Target, small ribosomal subunit protein uS19: MSLEIPPEWKNFKYRGKSIDELLNMPMDEFIKLLPSRQRRSLKRGFTDAQRHLLEKVRKYRREGKFNKTIKTHVRNLVILPELIGLKMAVYNGKEFVEFTVTPEMIGHYLGEYSITTKKVEHGEPGLKATRSSLFLAMKG

Starting binder, a nanobody: EVQLVESGGGLVQAGGSLRLSCAASGSISGILYMGWYRQAPGKQRVVVASISIQGSTYYSNSVKGRFTISRDNAKNTVYLQMNSLKPEDTAVYYCWLETVFPTIYWGQGTQVTVSS

In silico complex, binder last:
Amino acid sequence: MSLEIPPEWKNFKYRGKSIDELLNMPMDEFIKLLPSRQRRSLKRGFTDAQRHLLEKVRKYRREGKFNKTIKTHVRNLVILPELIGLKMAVYNGKEFVEFTVTPEMIGHYLGEYSITTKKVEHGEPGLKATRSSLFLAMKG
Amino acid sequence: EVQLVESGGGLVQAGGSLRLSCAASGSISGILYMGWYRQAPGKQRVVVASISIQGSTYYSNSVKGRFTISRDNAKNTVYLQMNSLKPEDTAVYYCWLETVFPTIYWGQGTQVTVSS
């Protein structure tokens, strides 16, 4: 059993930069890799809410609280490399939507991963089954 | 496998100084922080100081102004300069490295004893 990150995370590149390169990169240089909208957003600086969220992230990392989900109402923070691997719950106007930050999310906004999704009850009756996969296979 | 090797611990008189070092060996991806925790007898392991890959530092209130953390990125080595040592600084000091993925690596610890 490997305790290492998935190989695809290690091999990930953003605009030709590895995760190690992105983490070592000063913010001024990282901003240049982003699309125009994200770049202009970051050049304006962080809002108080965004700053507080980033400080919470850094505190959790210093304290080793990786199992805890970071809840936030902040949707407009550009996902920075330092957020990779963290569990986030972002408010969508109705509920907190949980996700784990993956490398491919870098440069996107937090809110892109917290959409309002209507519950869909049709199609697969077995999704509500509490028994083993054998029970589900019997339906097929 | 990643290994962290601490050195520089020992016995010192109150008011004295020590310099700890910690070298990380192995291939490490995604390094975000390196630093030091300490564990006094009968106490929990607590953060002392950390330094990010980009050089931002953090110090606990109990050591601020007396301890200085620094690092050599090329060697994946972190240093802790401990000045004006007090008996309450007596502890096992653990080197610590965190990756963004996240993974934490710990050293085996080095004893620091400050006599009055």

Residues are numbered sequentially along each chain, not by an antibody scheme. All structures and outcomes here were computed, and none was measured.

The site was largely helical. Target I5, W9 and I19 formed a hydrophobic patch under binder F101. Beside it, target D20 hydrogen-bonded to binder S29 and G30, while the stretch from L23 to M25 met binder I53 and Q54. Target R61, R62, F66 and E82 were covered by residues from all three CDR loops and by framework Y37. Each candidate was compared with the parent sequence, meaning the best design up to that point.

## Candidate 1: positions 29 and 54

Mutating S to F at position 29 and Q to R at 54 was predicted to diminish binding. F29 traded a hydrogen bond to target D20 for packing against I5, K10, I19 and D20. R54 kept the bond to the target's M25 backbone, bonded to L22 instead of L23, and lay against M27 instead of N24. The new packing may not have repaid the lost interactions.

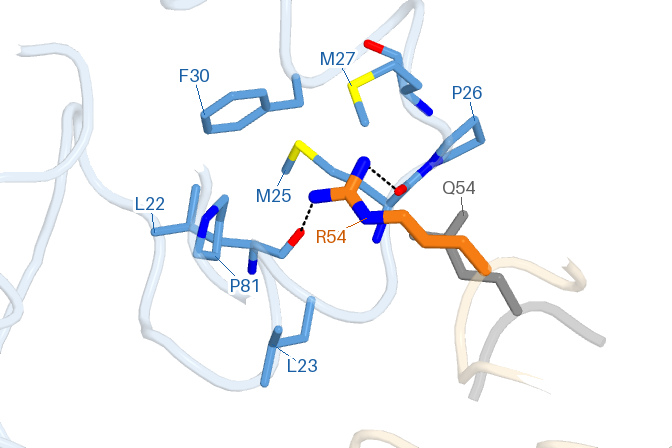
Q to R at binder position 54 near target L22, L23, M25 and M27, with the old side chain gray, the new one orange and target residues blue. Dashes in these pictures mark polar contacts in a single prediction; only those that persist from model to model count as bonds in the text.

## Candidate 2: positions 32, 54, 58 and 98

L to Y at position 32, Q to A at 54, Y to E at 58 and E to L at 98 made a poorer predicted binder. It had no reliable placement on the target. A54 could not form side-chain hydrogen bonds, and L98 could not keep the salt bridge to target R61, but neither was tested alone.

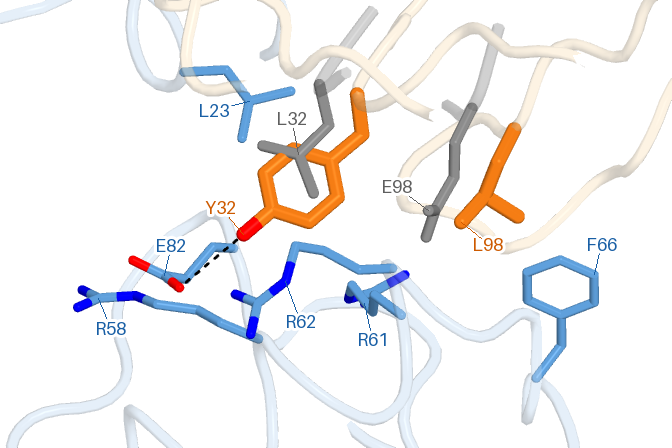
L to Y at 32 and E to L at 98, near target R61, F66 and E82.

## Candidate 3: positions 30 and 101

With G to Y at position 30 and F to Y at 101, the modelled interface deteriorated. The binding pose became uncertain. G30 had bonded to target D20 through its backbone, perhaps leaving little room for a ring, and Y101 brought a hydroxyl to a hydrophobic patch.

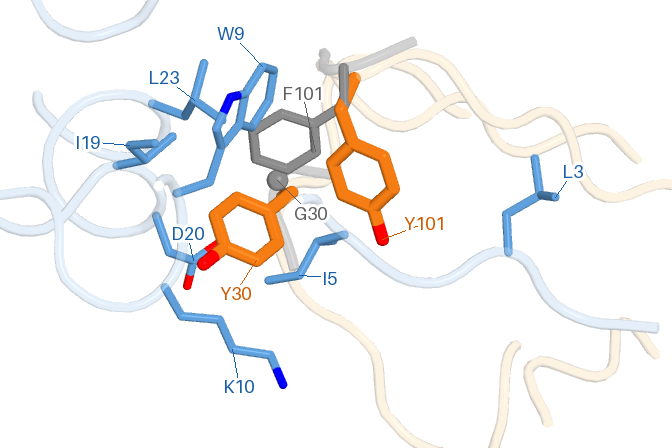
G to Y at 30 and F to Y at 101, near target I5, W9, I19 and D20.

## Candidate 4: position 53

I to Y at position 53 was expected to hurt greatly. I53 had rested against target N24, whereas the tyrosine variant found no dependable pose. The ring was probably too large for this spot.

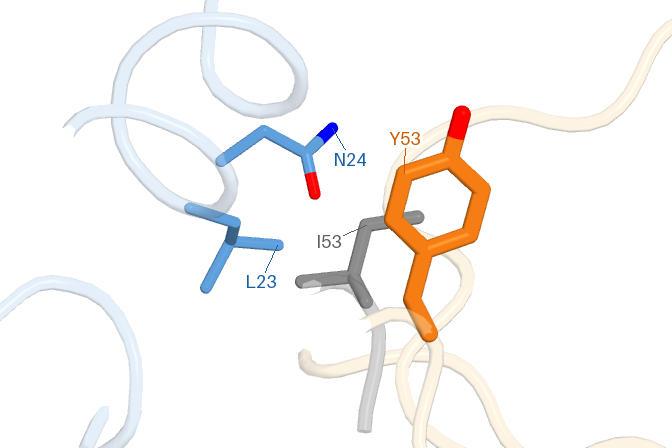
I to Y at 53, beside target L23 and N24.

## Candidate 5: positions 58 and 101

Y to T at position 58, paired with F to H at 101, gave a much poorer predicted binder. No clear binding mode emerged. Threonine offered less surface to target R62, and histidine was a more polar partner for I5, W9 and I19. Either could have been costly.

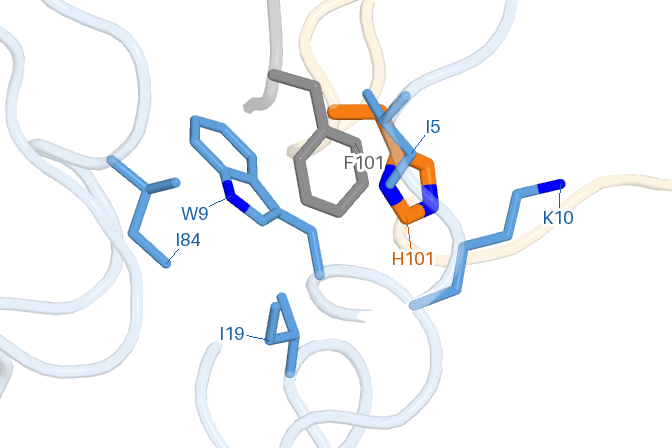
F to H at 101, laid onto the parent's pose near target I5, W9 and I19.

## Candidate 6: positions 32, 98, 100 and 101

L to Q at position 32, with E, V and F each changed to W at 98, 100 and 101, was predicted to diminish binding sharply. The nanobody could not be placed with confidence. The tryptophans may have overfilled the space where CDR3 had met target R61, L23 and W9.

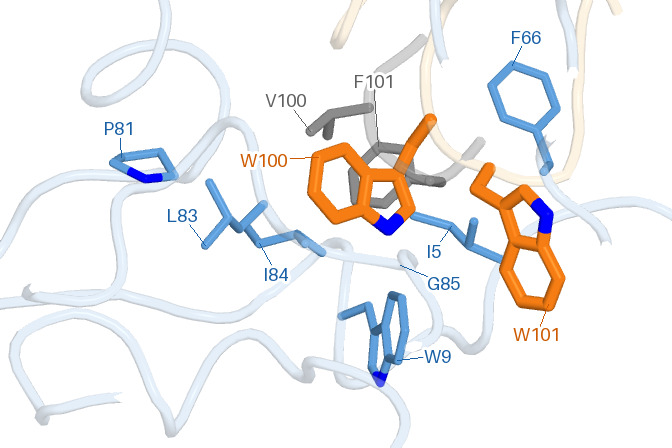
V to W at 100 and F to W at 101, laid onto the parent's pose near target I5, W9 and I84.

## Candidate 7: positions 32, 33, 53 and 58

After L to E at position 32, Y to W at 33, I to S at 53 and Y to D at 58, the modelled interface deteriorated badly. Its geometry was left unresolved. L32 had packed against target R61 and E82, so an acid there may have been repelled by E82, though the other mutations also altered contact residues.

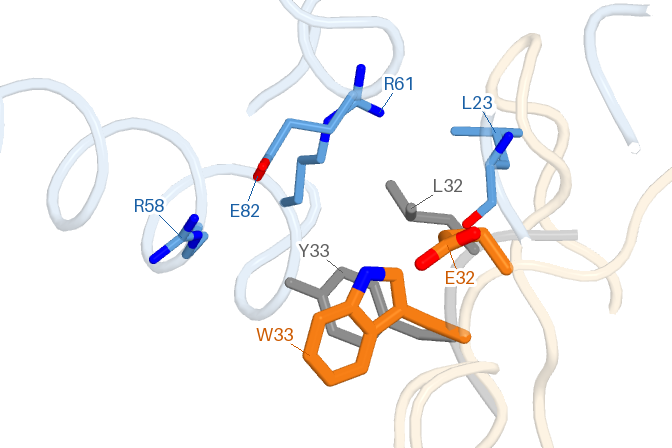
L to E at 32 and Y to W at 33, laid onto the parent's pose near target R61 and E82.

## Candidate 8: positions 32 and 99

L to N at position 32 and T to S at 99 were together expected to hurt severely. No trustworthy pose remained. T99 had only grazed target R61, making the loss of leucine's nonpolar packing on R61 and E82 the likelier cause.

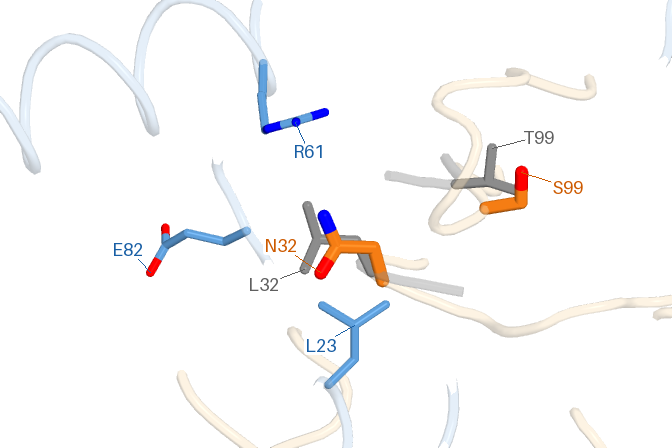
L to N at 32 and T to S at 99, laid onto the parent's pose near target L23, R61 and E82.

## Candidate 9: positions 29, 53, 58 and 100

Combining S to N at position 29, I to S at 53, Y to W at 58 and V to Y at 100 produced a far poorer predicted binder. Its placement was unreliable. V100 had nestled among target L23, E82 and I84, where tyrosine might not fit, but its effect could not be separated from the rest.

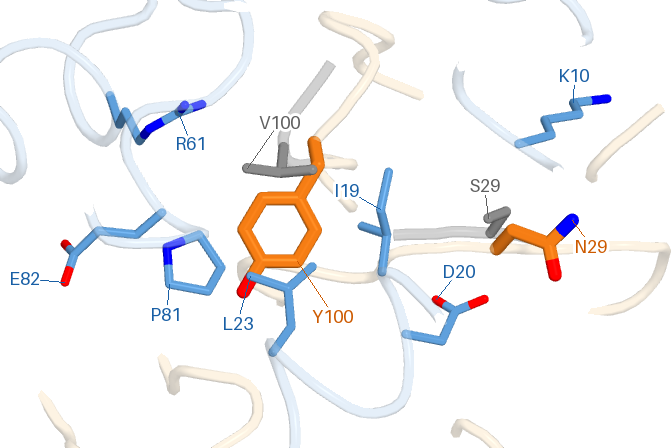
V to Y at 100 and S to N at 29, laid onto the parent's pose near target D20, L23 and E82.

## Candidate 10: positions 29, 53, 54 and 98

S to F at position 29, I to T at 53, Q to R at 54 and E to Q at 98 were predicted to boost binding. F29 covered target I5, W9, K10, I19 and D20. T53 kept its contact with N24 and added a hydrogen bond to the L23 backbone. R54 bonded to the L22 and M25 backbones and formed a salt bridge with E82. Q98 gave up the salt bridge to R61 but bonded to its backbone.

F29 and R54 had fared poorly as a pair in candidate 1, so T53, Q98 or both apparently made the difference. Notably, T53 restored the L23 bond that Q54 had supplied. This became the parent sequence.

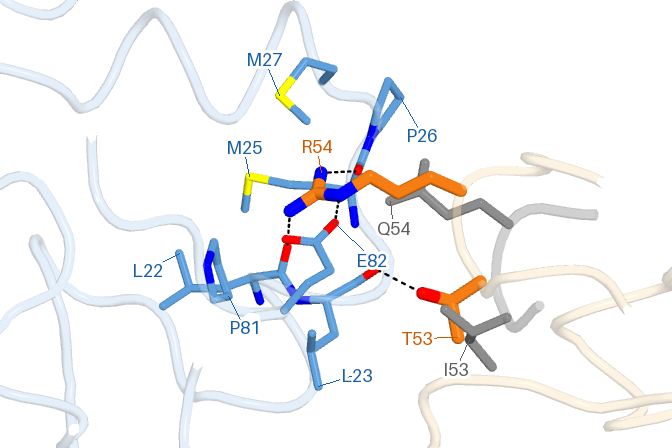
Q to R at 54 and I to T at 53, near target L22, L23, M25 and E82.

## Candidate 11: position 104

The modelled interface improved with I to V at position 104. Both side chains packed against target F66, so the contacts did not explain the gain. V104 was carried forward.

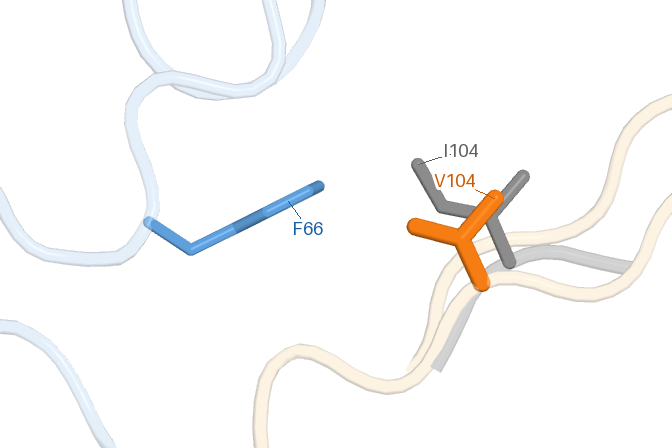
I to V at 104, beside target F66.

## Candidate 12: positions 28 and 31

I to Y at position 28 and I to W at 31 were expected to hurt considerably. Y28 made no lasting contact, and W31 only brushed target D20 and L23, as I31 had. Elsewhere, binder L32 lost target E82, T53 lost its bond to L23, and Y37 switched from the R62 backbone to that of E63. Despite some added packing on R62 and E63, the bulky rings seemed to have shifted the binder unfavorably.

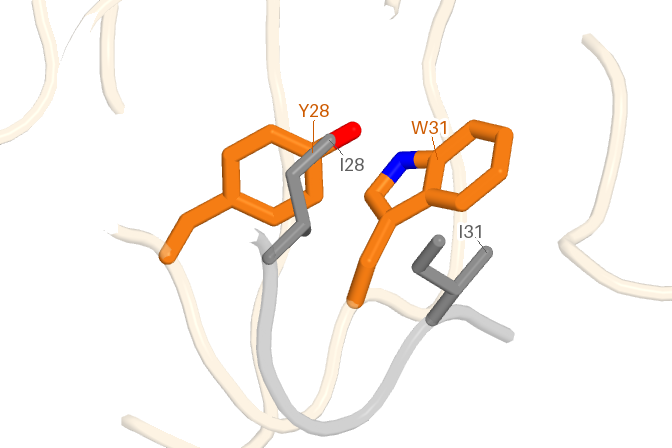
I to Y at 28 and I to W at 31, with no target residue close enough to draw.

## Candidate 13: position 53

Reverting T to I at position 53 gave a poorer predicted binder. Isoleucine packed against target L23 and N24 but had no hydroxyl to bond with the L23 backbone. This single mutation suggested that the hydrogen bond was worth more than the extra nonpolar contact.

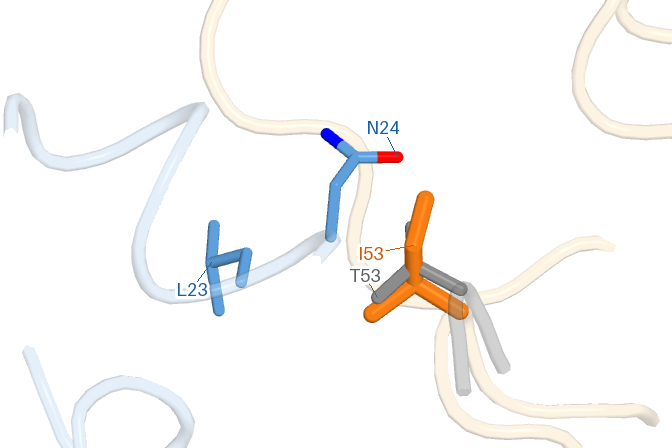
T to I at 53, beside target L23 and N24.

## Candidate 14: positions 56 and 104

S to T at position 56 and V to S at 104 were predicted to boost binding. T56 came just within reach of target R58, and S104 let go of F66. Binder V100 regained its backbone bond to target R61 and its packing on E82, while F101 lost contact with L3, E4 and P6. CDR3 may have settled into a better position, though neither mutation could be credited alone. Both entered the parent sequence.

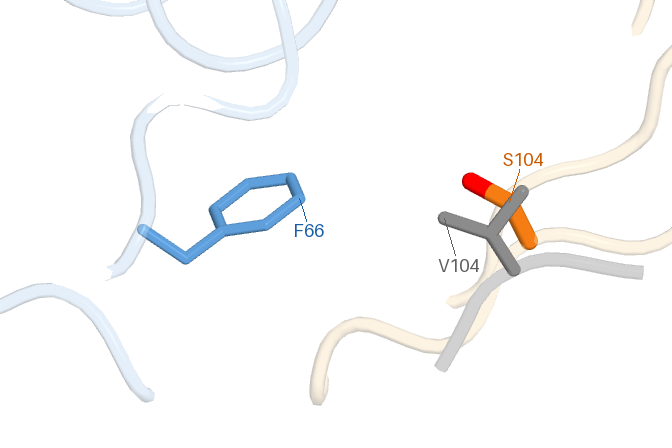
V to S at 104, near target F66.

## Candidate 15: position 56

T to E at position 56 was expected to hurt. A glancing contact with target R58 became a salt bridge, so the contacts alone did not account for the result. An exposed ion pair may not repay the cost of stripping water from its charges.

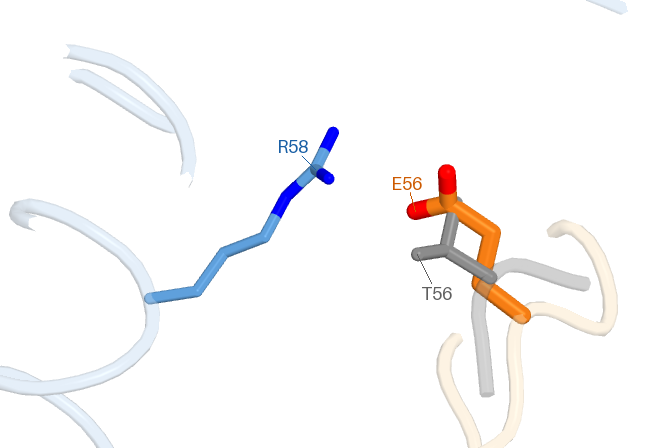
T to E at 56, beside target R58.

## Candidate 16: positions 29, 31, 33 and 101

The modelled interface deteriorated markedly with F to L at position 29, I to L at 31, Y to V at 33 and F to D at 101. No convincing pose was found. Both rings that had covered target I5 and W9 were gone, one replaced by a charge, and V33 offered less surface to R61. Any of these could have contributed.

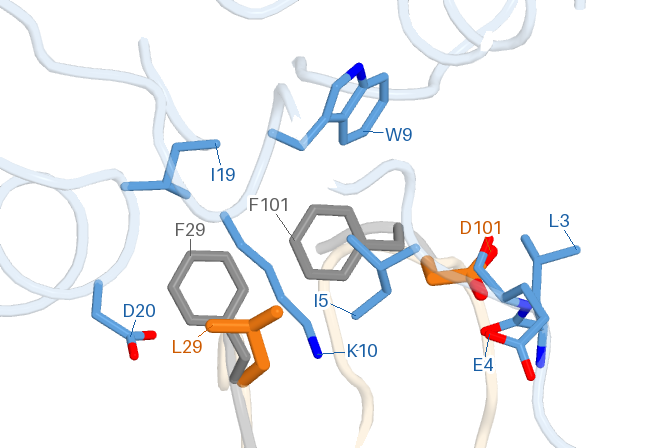
F to D at 101 and F to L at 29, laid onto the parent's pose near target I5, W9 and I19.

## Final design and site preferences

Candidate 14 was the best overall, a far better predicted binder than the start, with a confidently modelled interface. It carried F29, T53, R54, T56, Q98 and S104.

Final sequence: EVQLVESGGGLVQAGGSLRLSCAASGSIFGILYMGWYRQAPGKQRVVVASISTRGTTYYSNSVKGRFTISRDNAKNTVYLQMNSLKPEDTAVYYCWLQTVFPTSYWGQGTQVTVSS

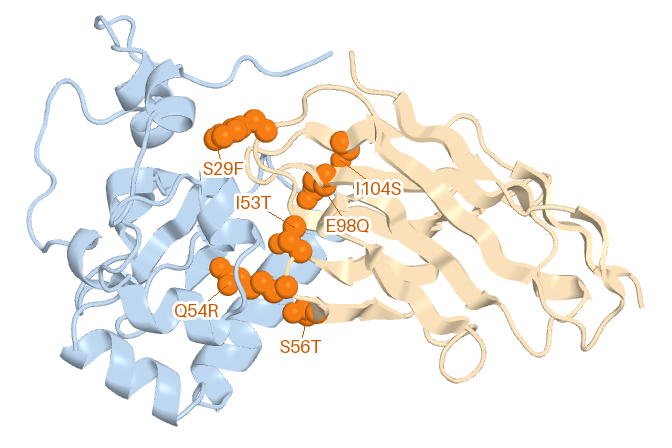
The final complex, with the target pale blue, the binder pale orange and side chains that differ from the start as orange spheres.

The predictions favored phenylalanines at binder positions 29 and 101 over the target's I5/W9 patch, with G30 bonding to D20. Along target L22 to M25, they favored backbone hydrogen bonds from a small hydroxyl-bearing residue at 53 and an arginine at 54 that also reached E82. Around target R61, R62 and F66, the favored design used nonpolar or aromatic packing from L32, Y33, Y58, V100 and P102, plus hydrogen bonds from Y37, Q98 and the V100 backbone. Position 104 did not need to touch the target.

The predictions argued against tyrosine at 53, large rings at 28 and 31 together, and glutamate at 56, despite its salt bridge. Every candidate that replaced L32, Y58 or F101 also fared worse, although those replacements always came with other mutations.